Client: The target is a DUF6894 domain-containing protein from Lichenibacterium. The site mixes greasy side chains with acidic ones, so how does a nanobody cover the former without stranding the latter away from water?

Target sequence: MPRYYFDIYDNENLFQDDYGIELESLYAARDQAIALLPDVARDVLPDGDHHTFKAVVKCRERRVRYVVSLTLDGAWVEPPTYAEGEPAPP

Starting nanobody: EVQLQASGGGFVQPGGSLRLSCAASGYTGSIFLIGWFRQAPGKEREFVSAISWQRSGRTYYADSVKGRFTISRDNSKNTVYLQMNSLRAEDTATYYCAPALPALLELYAKNADYWGQGTQVTVSS

Consultant: Structures and binding changes here are all computed from modelled interfaces, not measured. Numbering runs sequentially along each chain. Initially, the nanobody's CDR3 loop lies across target Ile8, Tyr19, Ile21 and Leu36, CDR1 meets Phe15, and CDR2 faces Asp43 and Asp47. Each variant is built on the current lead, the best design so far, and compared with it.

Client: What about serine 56 to arginine, asparagine 111 to serine and alanine 112 to leucine?

Consultant: Predicted affinity holds level, so the starting design stays. In CDR2, Arg56 trades a hydrogen bond to the backbone of target Asp43 for one to that of Leu45. In CDR3, Ser111 bonds to target Arg3 instead of Glu22, and Leu112 reaches Tyr19.

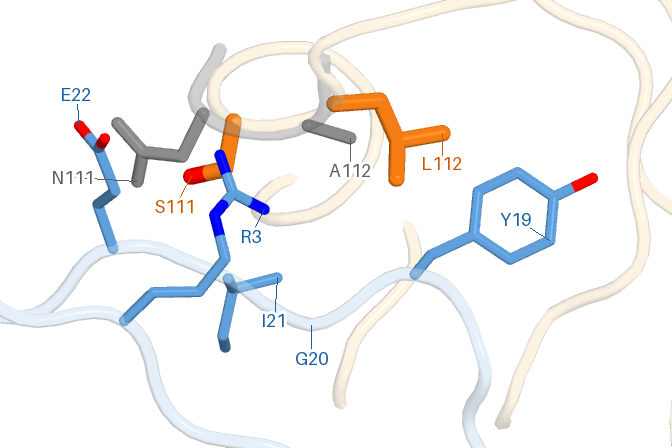
Asparagine 111 to serine and alanine 112 to leucine near target Arg3, Tyr19 and Glu22, with old side chains gray, new ones orange and target residues blue. Here and below, any dashes link polar atoms that lie close in one sampled model; the text counts only contacts that most of the models share.

Client: And serine 56 to threonine?

Consultant: It is computed to be neutral and is not kept. Threonine retains serine's hydroxyl, and still nestles against target Asp43 and bonds to its backbone.

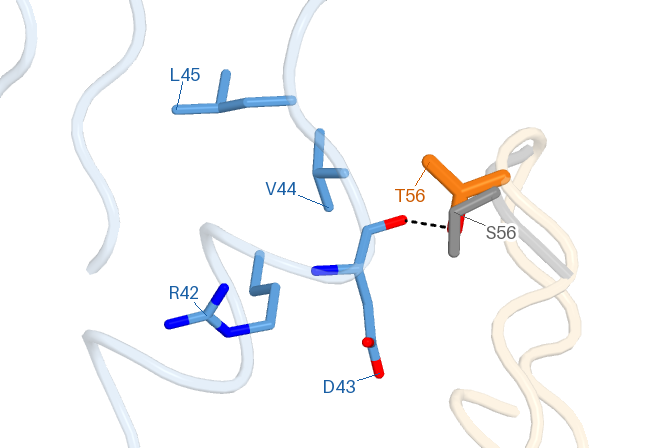
Serine 56 to threonine beside target Asp43 and Val44.

Client: Take isoleucine 31 to glutamate, glutamine 54 to tyrosine, arginine 55 to isoleucine and serine 56 to histidine.

Consultant: Predicted affinity falls sharply, and no reliable binding arrangement emerges. Isoleucine cannot supply Arg55's salt bridge to target Asp47, and Glu31 brings negative charge toward an acidic protein. Either could hurt, but these CDR1 and CDR2 substitutions cannot be separated.

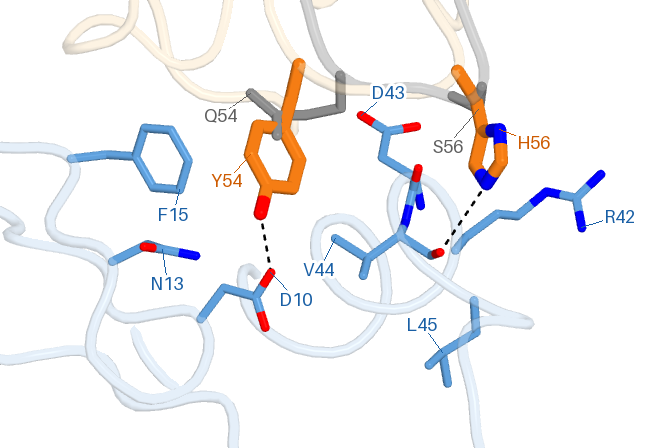
Glutamine 54 to tyrosine and serine 56 to histidine near target Phe15 and Asp43.

Client: What does aspartate 113 to tyrosine do?

Consultant: Predicted affinity is much the same. This CDR3 aspartate only grazes target Arg3. The tyrosine settles against target Tyr19 while nanobody Tyr114 leaves it, perhaps an even exchange.

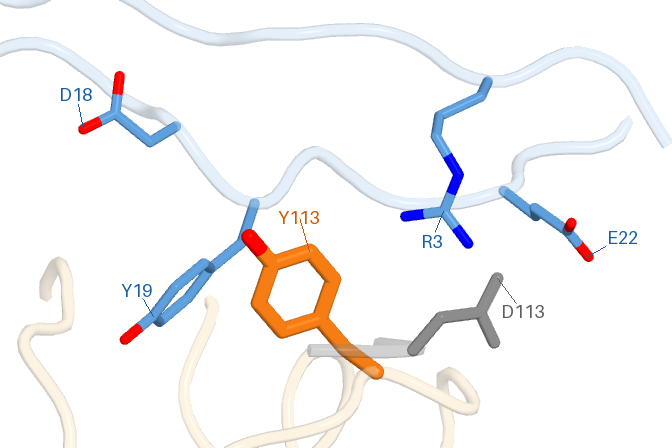
Aspartate 113 to tyrosine near target Arg3 and Tyr19.

Client: And tyrosine 114 to phenylalanine?

Consultant: It is expected to bind about as well. Without the hydroxyl, this CDR3 ring no longer rests steadily on target Tyr19, suggesting that contact is dispensable.

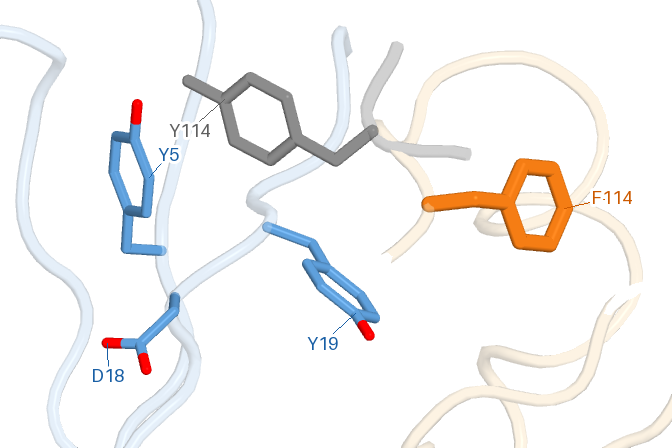
Tyrosine 114 to phenylalanine near target Asp18 and Tyr19.

Client: How about serine 56 to asparagine, leucine 107 to isoleucine and tyrosine 114 to leucine?

Consultant: Together they are predicted to destabilize the complex. Asn56 preserves serine's contacts, and Leu114 gives up the seemingly dispensable one with target Tyr19. That casts suspicion on CDR3's Ile107, which branches closer to the backbone and keeps target Ile21 but loses Leu23 and Gln32. Its effect is not isolated, though.

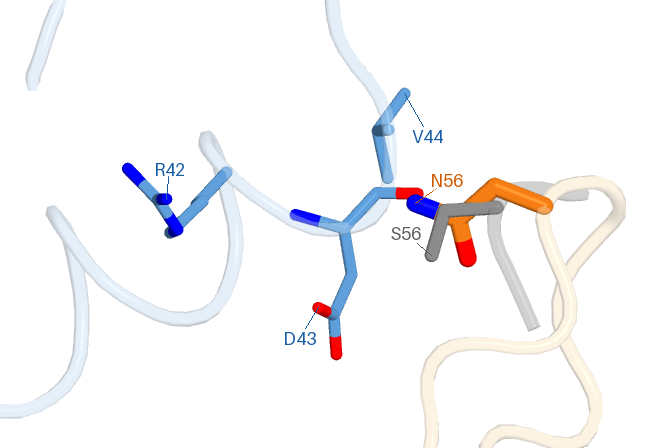
Serine 56 to asparagine beside target Arg42 and Asp43.

Client: Consider serine 52 to lysine, proline 102 to asparagine, alanine 103 to histidine and asparagine 111 to tyrosine.

Consultant: This variant is expected to be a far weaker binder, and the model cannot place it convincingly. Originally, nanobody Pro102 and Ala103 both lie against Leu36 on a target helix, with Ser52 just brushing Asp43. Lacking a dependable structure, I cannot blame any one substitution.

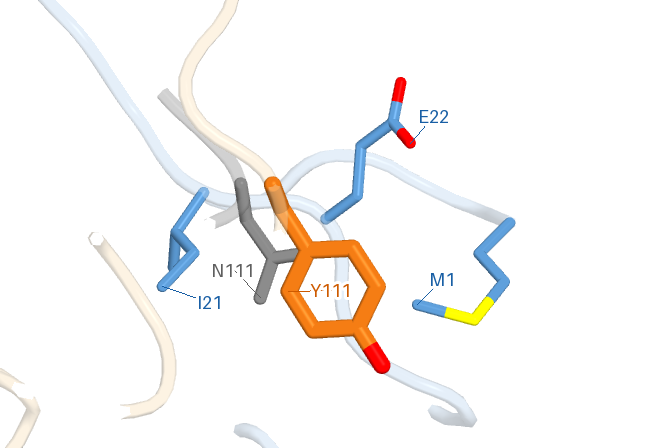
Asparagine 111 to tyrosine near target Ile21 and Glu22.

Client: What about asparagine 111 to glutamine?

Consultant: Predicted affinity hardly moves. The longer amide still bonds to the backbone of target Glu22, and leans on that residue instead of Ile21. Nanobody Leu107 slips off target Gln32 at no evident cost.

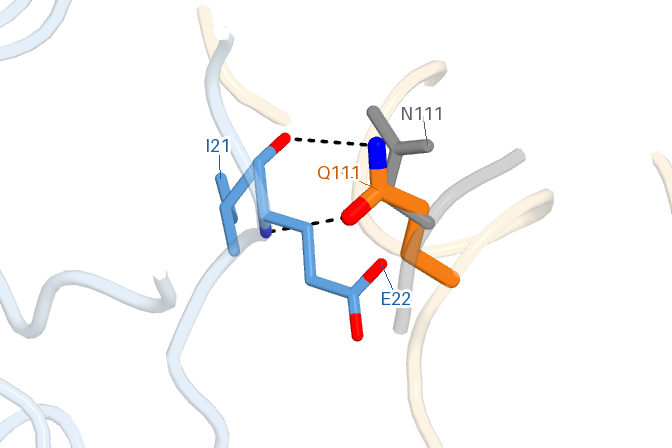
Asparagine 111 to glutamine beside target Ile21 and Glu22.

Client: Now phenylalanine 32 to tyrosine, serine 52 to leucine, serine 56 to asparagine and aspartate 113 to threonine.

Consultant: The set is computed to be neutral. In CDR1, Tyr32 gains a hydrogen bond to target Asp43 but loses Val44. Leu52 moves against that aspartate as Asn56 withdraws, and Thr113 bonds to target Arg3. Gains and losses may cancel, and the starting design remains the current lead.

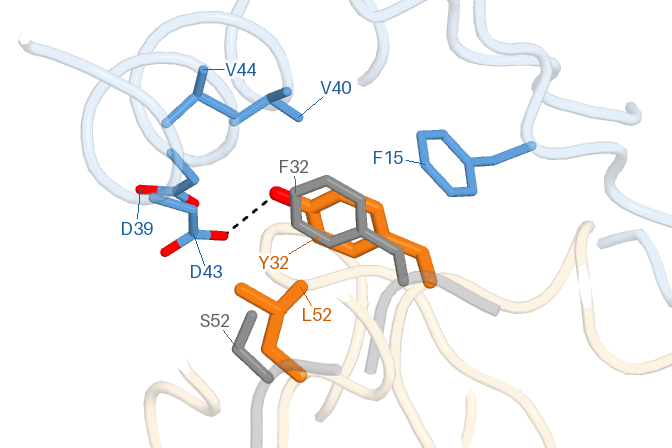
Phenylalanine 32 to tyrosine and serine 52 to leucine near target Phe15, Asp43 and Val44.

Client: What happens with proline 102 to valine?

Consultant: Predicted affinity falls. Proline touches target Leu36 and Asp39, whereas valine keeps only Asp39, and CDR2's contacts around Asp43 rearrange. Both side chains are nonpolar, so proline's ring probably matters for its shape and its restraint on CDR3.

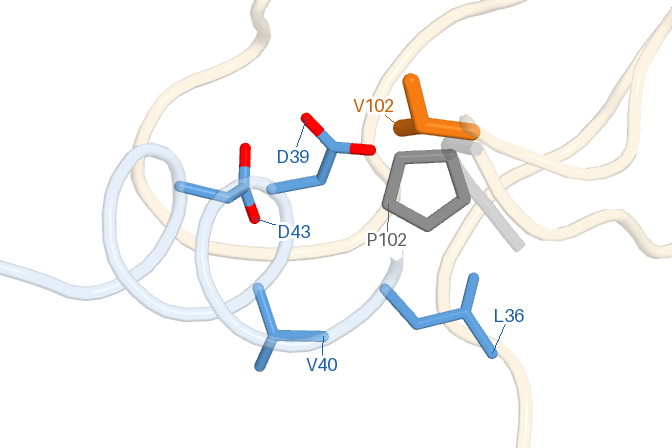
Proline 102 to valine near target Leu36 and Asp39.

Client: And glycine 29 to serine, serine 30 to leucine and asparagine 111 to serine?

Consultant: Predicted affinity rises, making this the current lead. In CDR1, Ser29 stays peripheral, but Leu30 turns glancing contacts into packing against target Leu14 and Gln16, with a backbone-to-backbone hydrogen bond to Gln16. Ser111 bonds through its backbone to target Arg3. Since Ser111 appeared in a neutral variant, Leu30 covering nonpolar surface is the likelier, though unproven, explanation.

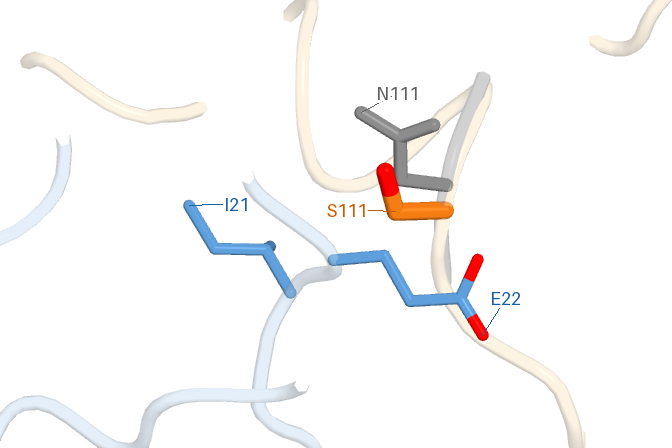
Asparagine 111 to serine beside target Ile21 and Glu22.

Client: What about alanine 103 to histidine alone?

Consultant: It is predicted to stabilize the complex and is carried forward. Alanine reaches only target Leu36. Histidine extends along the helix to Ala35 and Asp39 and hydrogen-bonds to target Gln32, so a flat ring with polar nitrogens seems to suit this mixed surface. The earlier, much weaker prediction containing His103 probably reflected its accompanying substitutions.

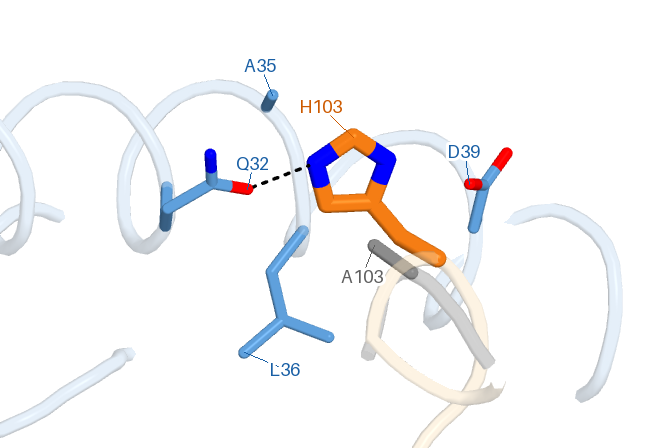
Alanine 103 to histidine against target Gln32, Ala35, Leu36 and Asp39.

Client: Take serine 56 to threonine, alanine 112 to isoleucine and aspartate 113 to leucine.

Consultant: Predicted affinity is essentially unchanged, so none is kept. Thr56 retains the bond to target Asp43's backbone but not its side chain, and Ile112 reaches Tyr19. Leu113 forfeits the salt bridge that Asp113 makes with target Arg3 in the current lead.

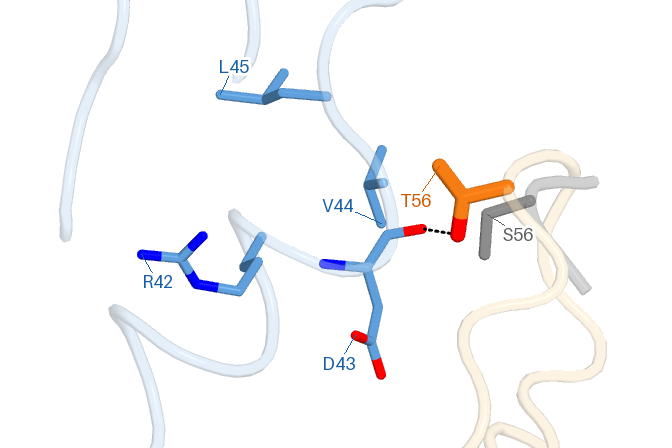
Serine 56 to threonine near target Asp43, Val44 and Leu45.

Client: And aspartate 113 to leucine by itself?

Consultant: That is computed to be neutral. Leucine lies against target Arg3 and Tyr19, and nanobody Ser111 gains a hydrogen bond to Arg3, possibly offsetting the lost salt bridge.

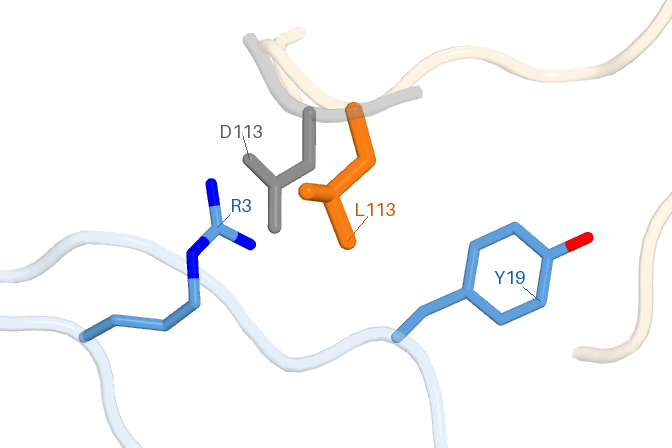
Aspartate 113 to leucine near target Arg3 and Tyr19.

Client: How about serine 52 to threonine, tryptophan 53 to methionine, serine 56 to threonine and alanine 112 to isoleucine?

Consultant: This is expected to be a stronger binder and becomes the current lead. Thr52 swaps a hydrogen bond to target Asp43 for packing, Thr56 lies against Asp43 and Val44, and Ile112 covers Tyr19. Nanobody Arg58 gains a salt bridge to target Asp43, while neither residue at 53 makes lasting contact. A snugger CDR2 may explain it, but Thr56 and Ile112 also appeared in a neutral variant, and no substitution can take sole credit.

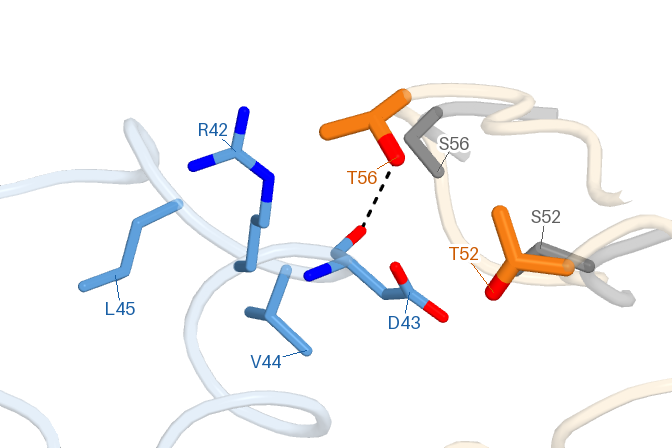
Serine 52 to threonine and serine 56 to threonine around target Asp43 and Val44.

Client: What does isoleucine 112 to arginine do?

Consultant: Predicted affinity stays level, and isoleucine remains. Arginine also rests on target Tyr19, presumably because its long, partly nonpolar side chain can substitute.

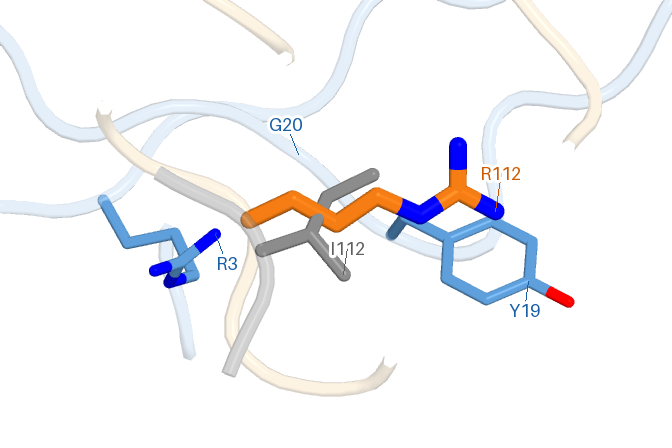
Isoleucine 112 to arginine near target Arg3 and Tyr19.

Client: Consider leucine 30 to lysine, phenylalanine 32 to tyrosine, leucine 101 to isoleucine and leucine 104 to tyrosine.

Consultant: The combination is computed to be strongly unfavorable. Lys30 loses the hold on target Leu14 and Gln16. In CDR3, Ile101 shifts from target Leu36 toward Asp17, and Tyr104 loses Phe6 and Ile21. Tyr32 bonds to target Asp43, as in an earlier neutral variant, while nanobody Tyr60 stops doing so. Disrupted hydrophobic packing is the likely cause, though no single leucine is isolated.

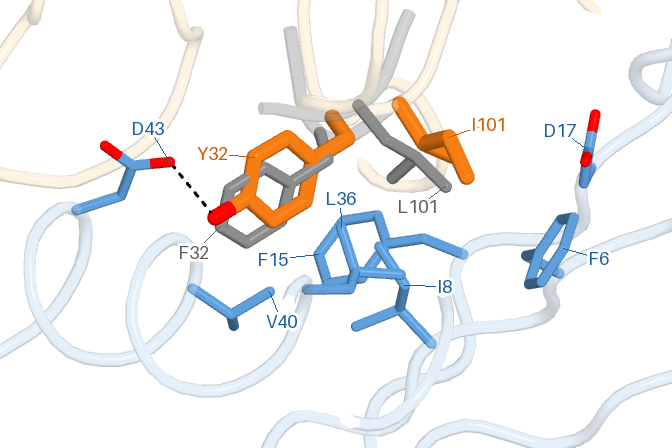
Phenylalanine 32 to tyrosine and leucine 101 to isoleucine among target Phe6, Ile8, Phe15, Leu36 and Asp43.

Client: And arginine 55 to tryptophan?

Consultant: Predicted affinity falls steeply. The salt bridge to target Asp47 disappears as tryptophan turns toward Asp10, Phe15 and Val44. Nanobody Phe32 and Gln54 lose target Val44, and Thr56 loses its bond to Asp43's backbone. The ring apparently both removes a useful charge and displaces its neighbors.

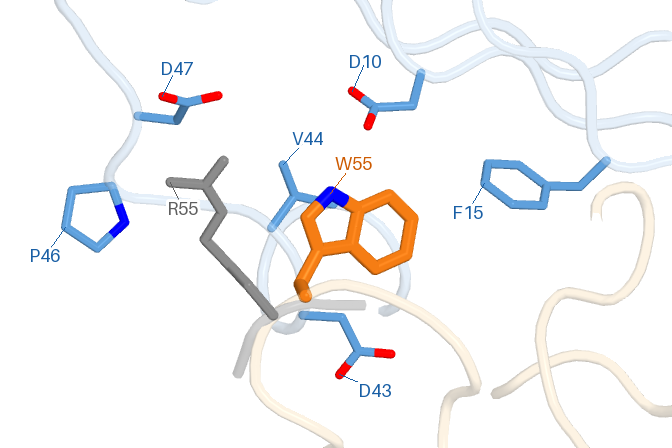
Arginine 55 to tryptophan near target Asp10, Phe15, Val44 and Asp47.

Client: Which design comes out best overall?

Consultant: The current lead, which carries Ser29, Leu30, Thr52, Met53, Thr56, His103, Ser111 and Ile112. It is expected to be a much stronger binder than the start, and its interface is modelled with confidence.

Final nanobody: EVQLQASGGGFVQPGGSLRLSCAASGYTSLIFLIGWFRQAPGKEREFVSAITMQRTGRTYYADSVKGRFTISRDNSKNTVYLQMNSLRAEDTATYYCAPALPHLLELYAKSIDYWGQGTQVTVSS

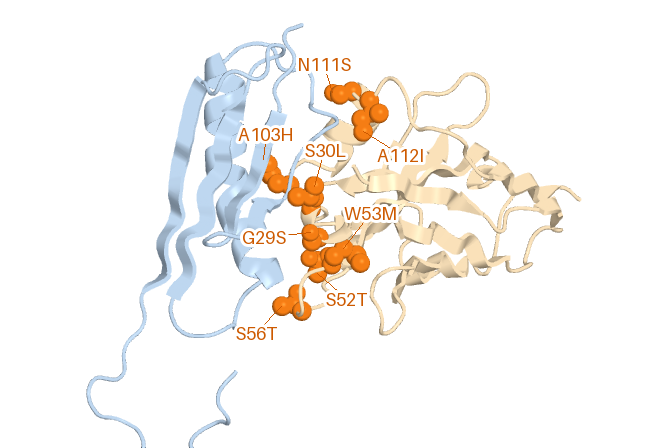
The final complex, target pale blue and nanobody pale orange, with side chains that differ from the start as orange spheres.

Client: So what does this target want from a binder?

Consultant: The predictions favor a closely fitted hydrophobic center, with nanobody Leu101, Pro102, Leu104 and Leu107 over target Phe6, Ile8, Ile21 and Leu36. Beside it, His103 offers a polar ring to the target helix at Gln32. CDR1 supplies an aromatic residue at 32 against target Phe15 and Val40, and probably benefits from Leu30 against Leu14.

At the acidic end, the predictions favor Arg55 paired with target Asp47. Nanobody Arg58, Tyr60 and the small threonines at 52 and 56 surround target Asp43, although their individual worth is unresolved. Nanobody positions 111 to 114 accept varied side chains, and extra contact with target Tyr19 alone brings little predicted gain.

Avoid trading Arg55 for a hydrophobic residue or giving up Pro102, and be wary of reshaping the CDR3 leucines, since even isoleucine loses some of their modelled contacts.